How does an antibody grip a surface where greasy side chains sit among charged ones and exposed backbone? This site on integrase, built mostly of strands and loops, poses that problem: a binder must cover nonpolar patches while finding partners for the polar groups it takes away from water.

The target sequence is: MQPLPEVGDLVRDTATGRVGFYVRSVSGRFLIRAVHGGAEWEAEPVDVQPATPLHELRARTAEINARSRRGLGG

The starting antibody Fv is: VH: QVQLVQSGAEVKKPGSSVKVSCKASGYTFAYYTIHWVRQAPGQGLEWMGEILAILDAIDYNQRFKGRVTITADESTSTAYMELSSLRSEDTAVYYCARPLQPVSPYFAIWGQGTLVTVSS VL: DIVMTQTPLSLSVTPGQPASISCRSSQSLLVLSGVNNLHWYLQKPGQSPQLLIYEASNRASGVPDRFSGSGSGTDFTLKISRVEAEDVGVYYCMQHAESPATFGQGTKLEIK

The two are predicted to dock like this:
């Protein structure tokens, strides 16, 4: 299960093939802003995937931090 | 502090090309769009295009159709704008600019500008 | 392309008096998130443009509270409650609700 995007994450809307910036969740859908310009569209969360190394890097950082906490705890 | 520092003024002949650089510092270059805006003497502002380096995603103003090339080099945190087939009406100050946040569609931080003079 | 029309194009104001600049777009700048993609810039003499107001009504960092923006859809206004000498320059509205980004013609503010 993918974590929720954070504001400003680059995401791919697999239903349309469009890439954009995640803005927020509205009424159970994701609001995405175009990479070029300020146009916005809604996407179903199930159709939204990470589109950049930044999103992957944050996920890897969180994994590293969790491993560090486990090591300290035990 | 976030900075955009542009290359120096240039004098060019009609028909030639110019390539203006915009070196970014103080932030993660690849995740913010870089926009190019020009201003002819005594005139208003005209958007030329933008690049998002992490995706190599580029958008051009159709008014410059085929004459403008925008690129970026992540390893040097530098964006470039090349304008070819120069005409006297291309004499302008050329600015690079960056949004406040990656998702922002407006320009918060501007380079100092580069005067390009096209004369015979 | 979205056409941005500013009025007036020139404004001469006695220090301490208010000033008001109108910006009208050829189509609505309101996007799905409920914000207006309309932004104001000031270009002081000899300087690069600087952001004053973003998304119609939010002041950029460091902008004095005598500057305010309002409006929605196609009609927007920048107000300066009390003009000061450092406010001299050319004011531009800009939309980036769609590509290409487009600017108004500019409004030159001068001190009487």
């Amino acid at each position: 299960m993918q974590p929720l995007p954070e504001v400003g994450d680059l995401v791919r809307d697999t239903a349309t093939g469009r890439v954009g910036f995640y803005v927020r969740s509205v009424s159970g859908r994701f609001l995405i802003r175009a990479v070029h310009g300020g146009a916005e569209w809604e996407a179903e969360p199930v159709d939204v995937q990470p589109a950049t190394p930044l999103h992957e890097l944050r996920a890897r950082t969180a994994e590293i931090n969790a491993r560090s906490r486990r090591g300290l705890g035990g | 502090q976030v900075q955009l520092v542009q290359s120096g003024a240039e004098v060019k002949k009609p028909g030639s090309s110019v390539k203006v650089s915009c070196k970014a510092s103080g932030y993660t270059f690849a995740y913010y769009t870089i926009h190019w805006v020009r201003q002819a003497p005594g005139q208003g502002l005209e958007w030329m295009g933008e690049i998002l380096a992490i995706l190599d995603a580029i958008d051009y103003n159709q008014r410059f159709k085929g004459r403008v090339t925008i690129t970026a080099d992540e390893s040097t945190s530098t964006a470039y704008m090349e304008l070819s087939s120069l005409r006297s009406e291309d004499t302008a100050v050329y600015y690079c600019a960056r949004p406040l946040q990656p998702v922002s569609p407006y320009f918060a931080i501007w380079g100092q500008g580069t005067l390009v003079t096209v004369s015979s | 392309d979205i056409v941005m029309t500013q009025t007036p194009l020139s404004l001469s104001v006695t220090p301490g008096q208010p000033a008001s600049i109108s910006c009208r777009s050829s189509q609505s700048l309101l996007v799905l998130s409920g914000v207006n993609n309309l932004h104001w810039y000031l270009q002081k003499p000899g300087q690069s443009p600087q952001l004053l107001i973003y998304e119609a009504s939010n002041r950029a960092s460091g902008v004095p509270d005598r500057f305010s923006g309002s409006g929605s859809g196609t009609d927007f206004t920048l107000k300066i409650s009390r003009v000061e000498a450092e406010d001299v320059g050319v004011y531009y509205c800009m939309q980036h609700a769609e590509s290409p980004a487009t600017f108004g013609q500019g409004t030159k503010l001068e001190i009487k």

HC and LC mark the binder's heavy and light chains, each numbered sequentially. All structures and binding effects here come from computation, not measurement. Each variant is built on the current lead, initially the starting design, and compared with it.

Do HC tyrosine 31 to glycine, HC isoleucine 54 to valine and LC serine 33 to phenylalanine compromise binding?

Yes, predicted binding falls sharply. In the current lead, HC Tyr31 and Ile54 rest on target Leu54 and Thr52, while LC Ser33 hydrogen-bonds to target Arg24 and Glu40. The variant has no reliable pose, but trimming the HC side chains and replacing a hydroxyl with a bulky ring could each contribute.

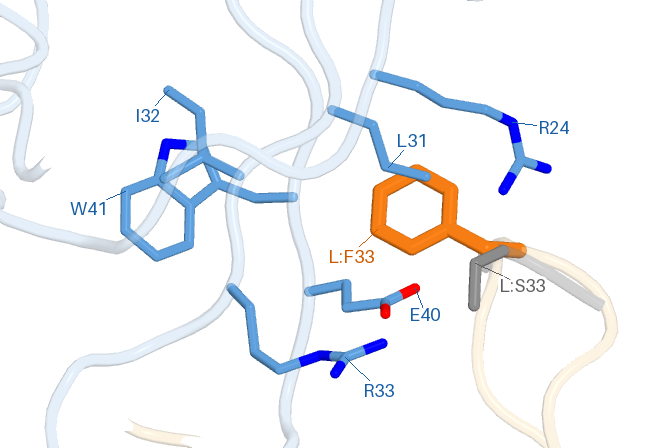
LC serine 33 to phenylalanine is overlaid near target Arg24 and Glu40, with the old side chain gray, the new one orange and target residues blue. Here and below, any dashes link polar atoms that lie close in one sampled model; the text goes by what most predictions agree on, which may be fewer bonds.

In what direction, if any, do HC leucine 52 to proline, leucine 55 to threonine and proline 102 to glutamate move binding?

Downward, the model predicts. The original residues cover a nonpolar patch formed by target Leu10, Val35 and Phe21. Shorter or more polar replacements probably suit it less well, though their contacts are uncertain.

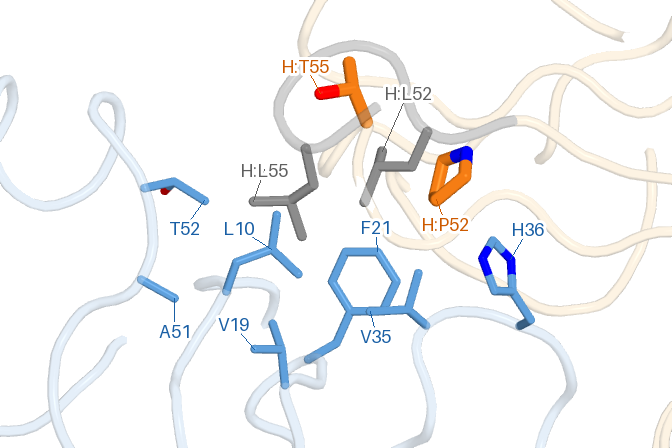
HC leucine 52 to proline and leucine 55 to threonine are overlaid near target Leu10, Phe21 and Val35.

Is the variant with LC valine 31 to histidine, valine 35 to glutamate and histidine 96 to serine a better binder?

No, it is predicted to be far poorer. Beforehand, LC Val31 lies against target Glu40, LC Val35 grazes target Arg33, and LC His96 meets target Gly37 and bonds to the Gly38 backbone. With no dependable placement afterward, the loss cannot be traced to one edit.

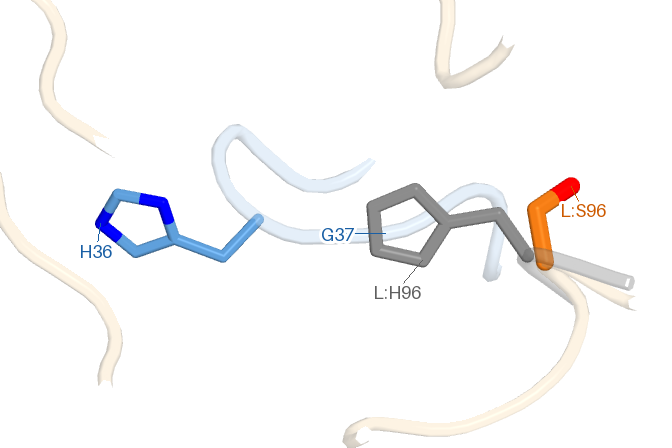
LC histidine 96 to serine is overlaid beside target His36 and Gly37.

Does HC proline 102 to glutamate, alone, undermine what the current lead does well?

Yes, it weakens predicted binding. The proline ring sits against target Phe21, and the model cannot settle where the variant goes. Glutamate likely brings a water-seeking charge to an aromatic surface, and it also removes proline's restraint on the loop.

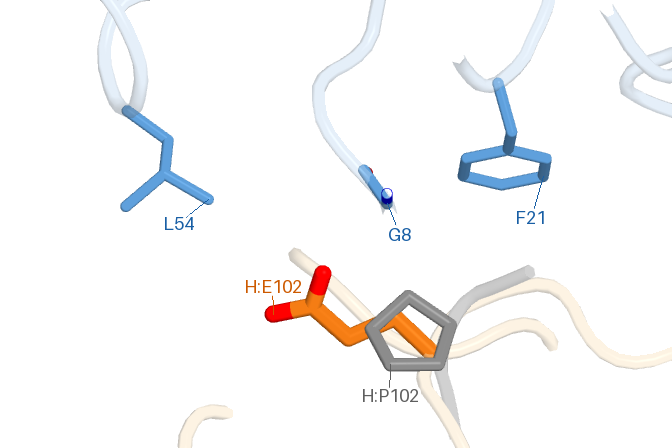
HC proline 102 to glutamate is overlaid near target Gly8, Phe21 and Leu54.

Should HC proline 105 to leucine, LC asparagine 36 to glutamine and LC alanine 97 to phenylalanine be a worry for binding?

No, they are expected to enhance it, and all are carried forward. HC Leu105 keeps proline's contacts with target Arg33 and Gly38, the backbone bond from LC position 97 moves from target Ala39 to Gly38, and LC position 36 still makes no lasting contact. Elsewhere, HC Ala57 settles against target His36, and both it and HC Ile58 gain backbone hydrogen bonds to that histidine. The benefit may come from this reseating, but no single edit can claim it.

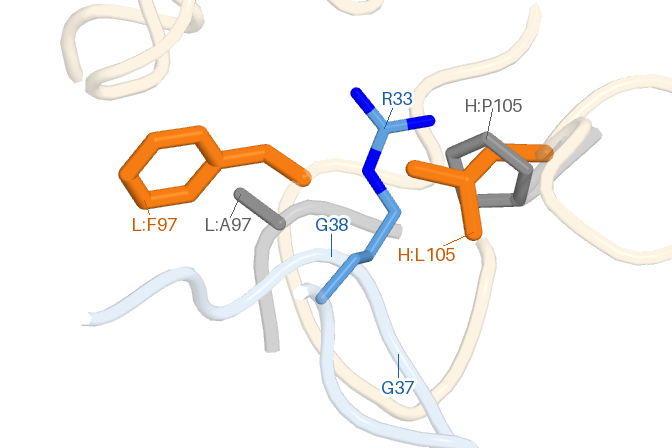
HC proline 105 to leucine and LC alanine 97 to phenylalanine appear with target Arg33, Gly37 and Gly38.

Does HC valine 103 to tyrosine compromise binding?

No, it roughly matches the current lead in predicted binding, and valine stays. Tyrosine keeps the contact with target Phe21 and the backbone bond to Arg33, but trades packing against Arg33 for target Val7 and Gly8. Target Arg58 also gains a backbone bond with HC Ile54 and a salt bridge with HC Glu74, yet these additions bring no clear advantage.

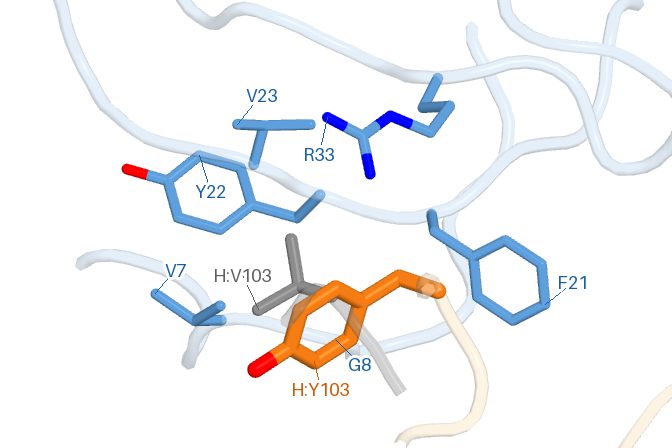
HC valine 103 to tyrosine appears with target Val7, Gly8, Phe21 and Arg33.

Which way, if any, does LC alanine 56 to valine move binding?

Downward, by prediction. Neither residue holds a steady contact with the target, yet HC Ala57 and Ile58 lose their hold on target His36. The effect seems indirect, and the local contacts do not explain it.

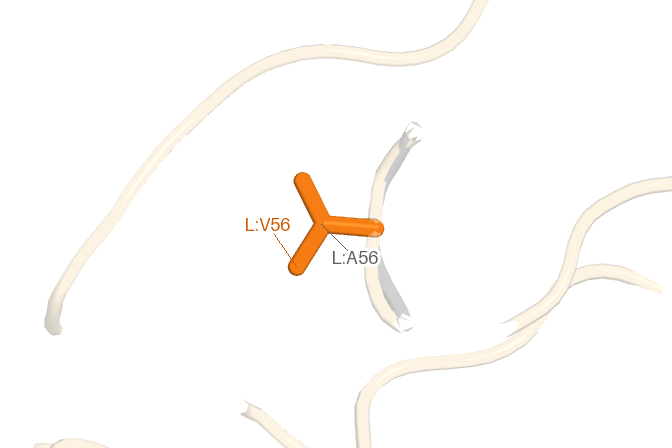
LC alanine 56 to valine is shown in overlay, with no target residue close enough to draw.

Do HC isoleucine 58 to asparagine, HC valine 103 to methionine and LC valine 31 to proline make a better binder?

No, the modelled binder is poorer. HC Met103 and LC Pro31 preserve their predecessors' contacts. However, the backbone bond at HC position 58 switches from target His36 to Asn65, and HC Leu105 leaves target Gly38. The loops may be seated less well, though the responsible edit is unclear.

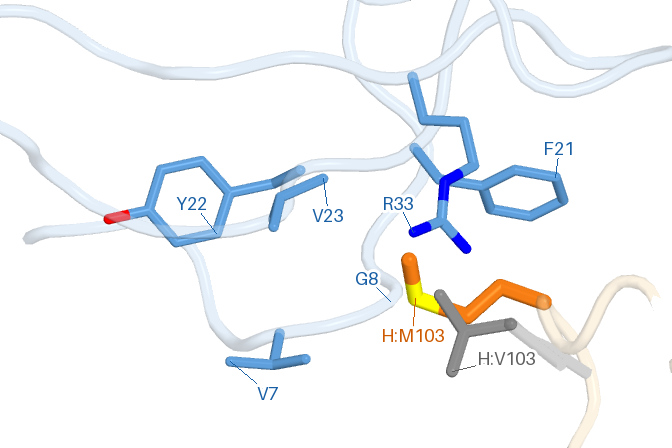
HC valine 103 to methionine is shown in overlay near target Phe21 and Arg33.

Does HC alanine 57 to serine undermine the current lead?

No, it builds on it, improving predicted binding, and the edit is kept. Serine retains alanine's packing and backbone bond with target His36 and adds a side-chain hydrogen bond to it. A hydroxyl takes little extra room, and its bond apparently outweighs the loss of the backbone bond between HC Ile58 and the same histidine.

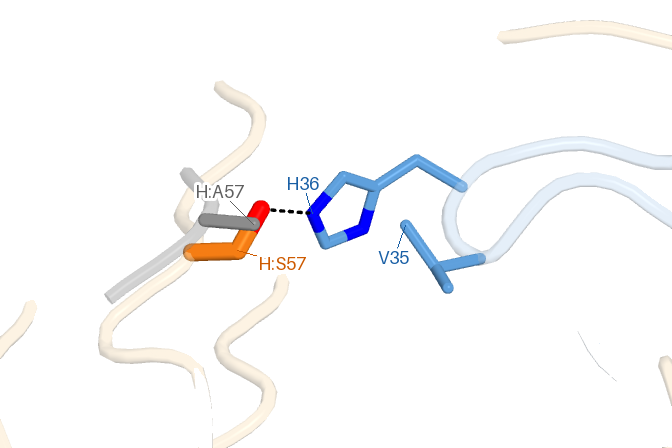
HC alanine 57 to serine appears beside target Val35 and His36.

Is there reason to worry about HC proline 102 to phenylalanine, LC leucine 32 to histidine and LC serine 33 to lysine?

Yes, binding is predicted to worsen greatly. In the starting structure, HC Pro102 meets target Phe21, LC Leu32 nestles among target Leu31, Glu40 and Trp41, and LC Ser33 bonds to target Arg24 and Glu40. No trustworthy arrangement emerges for the variant. Lysine might seem a natural partner for glutamate, but its length and the nearby arginine could count against it.

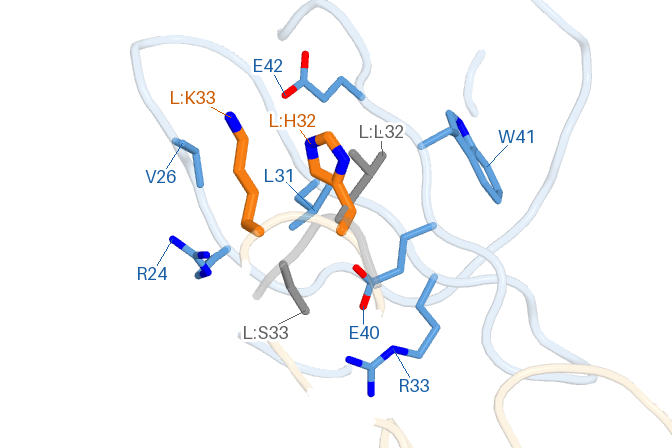
LC leucine 32 to histidine and serine 33 to lysine are overlaid near target Arg24, Leu31, Glu40 and Trp41.

Do HC threonine 33 to glutamine, HC serine 57 to leucine and LC valine 31 to threonine compromise binding?

Yes, severely, according to the prediction. HC Gln33 gains a hydrogen bond to the backbone of target Val35, and LC Thr31 stays against target Glu40. HC Leu57 touches target Val35 and His36 but cannot make serine's side-chain bond. The binder also shifts: HC Leu52 leaves target Phe21, and HC Val103 trades packing on target Arg33 for Gly8. Crowding by leucine is a plausible cause, though it is not isolated.

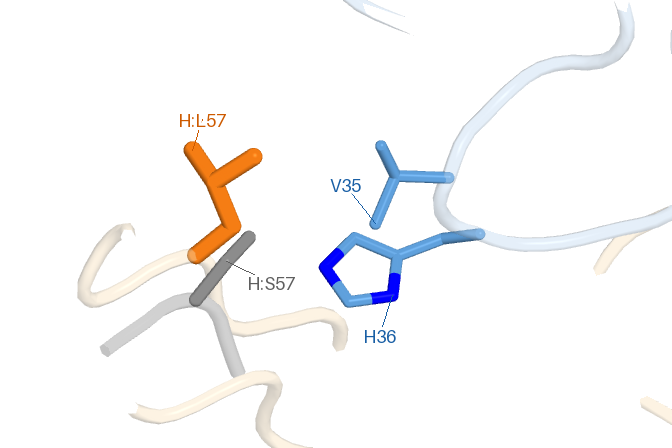
HC serine 57 to leucine appears beside target Val35 and His36.

In what direction, if any, do HC tyrosine 31 to asparagine, HC serine 104 to asparagine and LC valine 31 to threonine move binding?

Predicted binding stays about level, and the edits are not kept. HC position 31 loses a faint contact with target Phe21, HC position 104 still skims target Arg33, and LC position 31 loosens against target Glu40, while HC Val103 gains target Gly8. These small changes may be unimportant or may cancel.

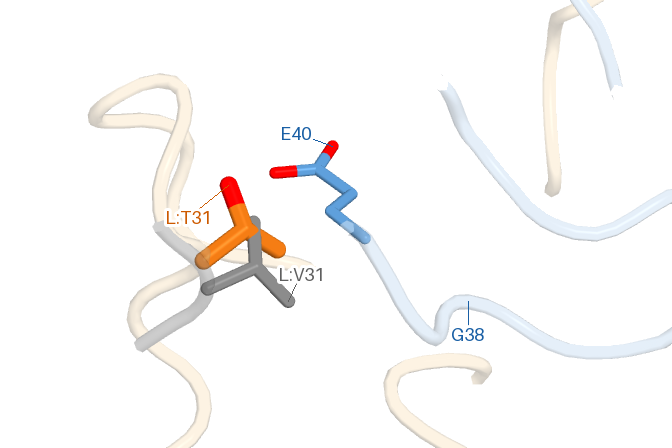
LC valine 31 to threonine appears with target Gly38 and Glu40.

Is the variant with HC aspartate 59 to glutamine, HC proline 102 to tryptophan and LC leucine 32 to phenylalanine the better binder?

No, it is expected to be much poorer. The original residues lie against target His36, Phe21 and the patch around Leu31, respectively, and the new contacts cannot be assigned with confidence. Large rings may not fit where proline and leucine do, even though the surfaces are partly nonpolar.

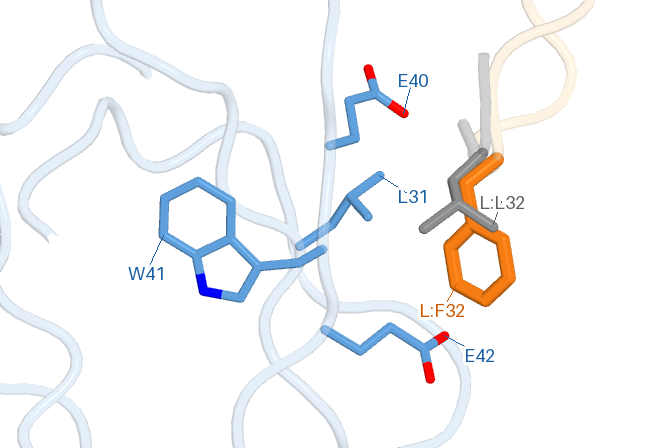
LC leucine 32 to phenylalanine appears with target Leu31, Glu40 and Trp41.

Does HC isoleucine 58 to threonine undermine the current lead?

No, it keeps pace in predicted binding, and isoleucine stays. Both residues only brush target His36, so the change in polarity probably has little to act on.

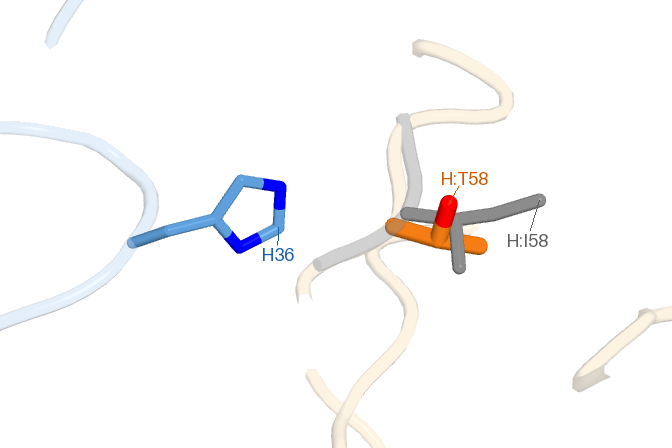
HC isoleucine 58 to threonine appears beside target His36.

Should HC serine 57 to tyrosine be a concern?

Yes, a large loss of binding is predicted. Serine fits against target His36 and bonds to it through both backbone and side chain, whereas the tyrosine variant finds no convincing pose. Tyrosine also has a hydroxyl, but carries it beyond a large ring. Together with the leucine variant, this suggests that space here is tight.

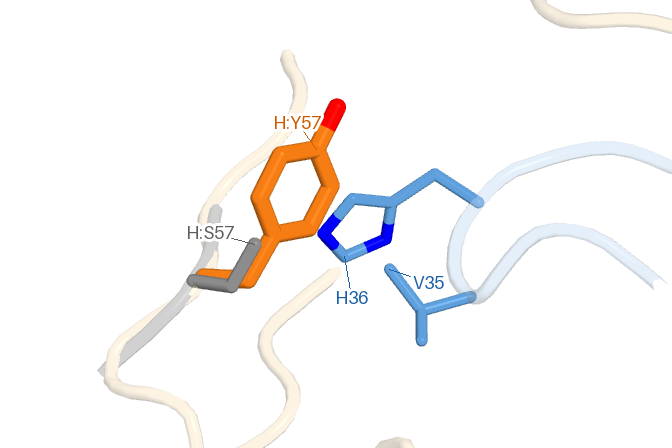
HC serine 57 to tyrosine is overlaid beside target Val35 and His36.

Does HC threonine 33 to asparagine compromise binding?

No, it is a predicted improvement and is kept. Threonine scarcely reaches target Val35, while asparagine hydrogen-bonds to both the Val35 backbone and target His36. Its amide can donate and accept hydrogen bonds, and its length seems to suit the gap. The longer glutamine bonds only to Val35, although other edits cloud that comparison.

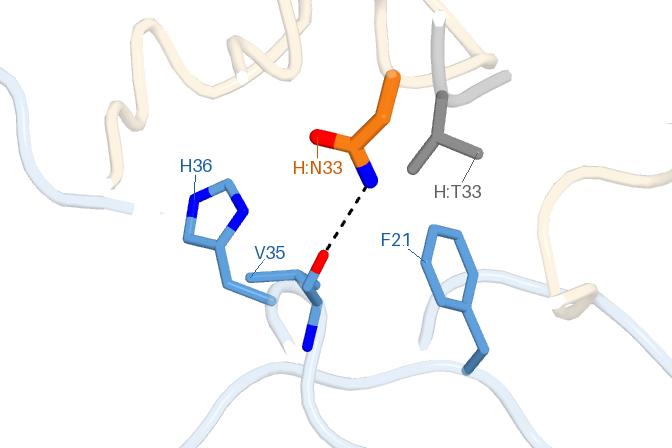
HC threonine 33 to asparagine appears with target Phe21, Val35 and His36.

Which design comes out best overall?

It combines HC threonine 33 to asparagine, alanine 57 to serine and proline 105 to leucine with LC asparagine 36 to glutamine and alanine 97 to phenylalanine. It is predicted to bind far better than the start, with moderate confidence in the modelled interface.

Its sequence is: VH: QVQLVQSGAEVKKPGSSVKVSCKASGYTFAYYNIHWVRQAPGQGLEWMGEILAILDSIDYNQRFKGRVTITADESTSTAYMELSSLRSEDTAVYYCARPLQPVSLYFAIWGQGTLVTVSS VL: DIVMTQTPLSLSVTPGQPASISCRSSQSLLVLSGVQNLHWYLQKPGQSPQLLIYEASNRASGVPDRFSGSGSGTDFTLKISRVEAEDVGVYYCMQHFESPATFGQGTKLEIK

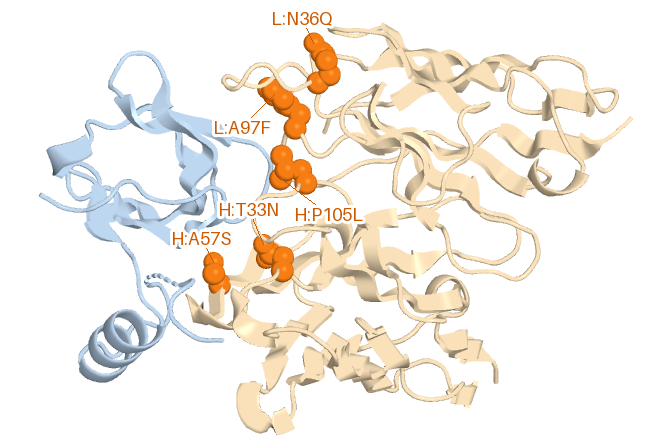
The whole final complex shows the target in pale blue, the binder in pale orange and side chains that differ from the start as orange spheres.

What does this target want from a binder?

The predictions favor compact polar side chains around target Val35 and His36, namely HC Asn33 and Ser57. They favor moderately sized nonpolar residues at HC positions 52, 55, 102 and 103 over the patch containing target Leu10 and Phe21, although position 103 tolerates tyrosine. They also favor keeping LC Leu32 and Ser33 by target Glu40, along with the backbone bonds from LC His96 and Phe97 to target Gly38. HC Leu105, LC Gln36 and LC Phe97 are supported only as a set.

The predictions disfavor bulk at HC position 57, glutamate at HC position 102 and valine at LC position 56. Less certainly, since the evidence comes from combined edits, they discourage large rings at HC position 102 and larger replacements at LC positions 32 and 33.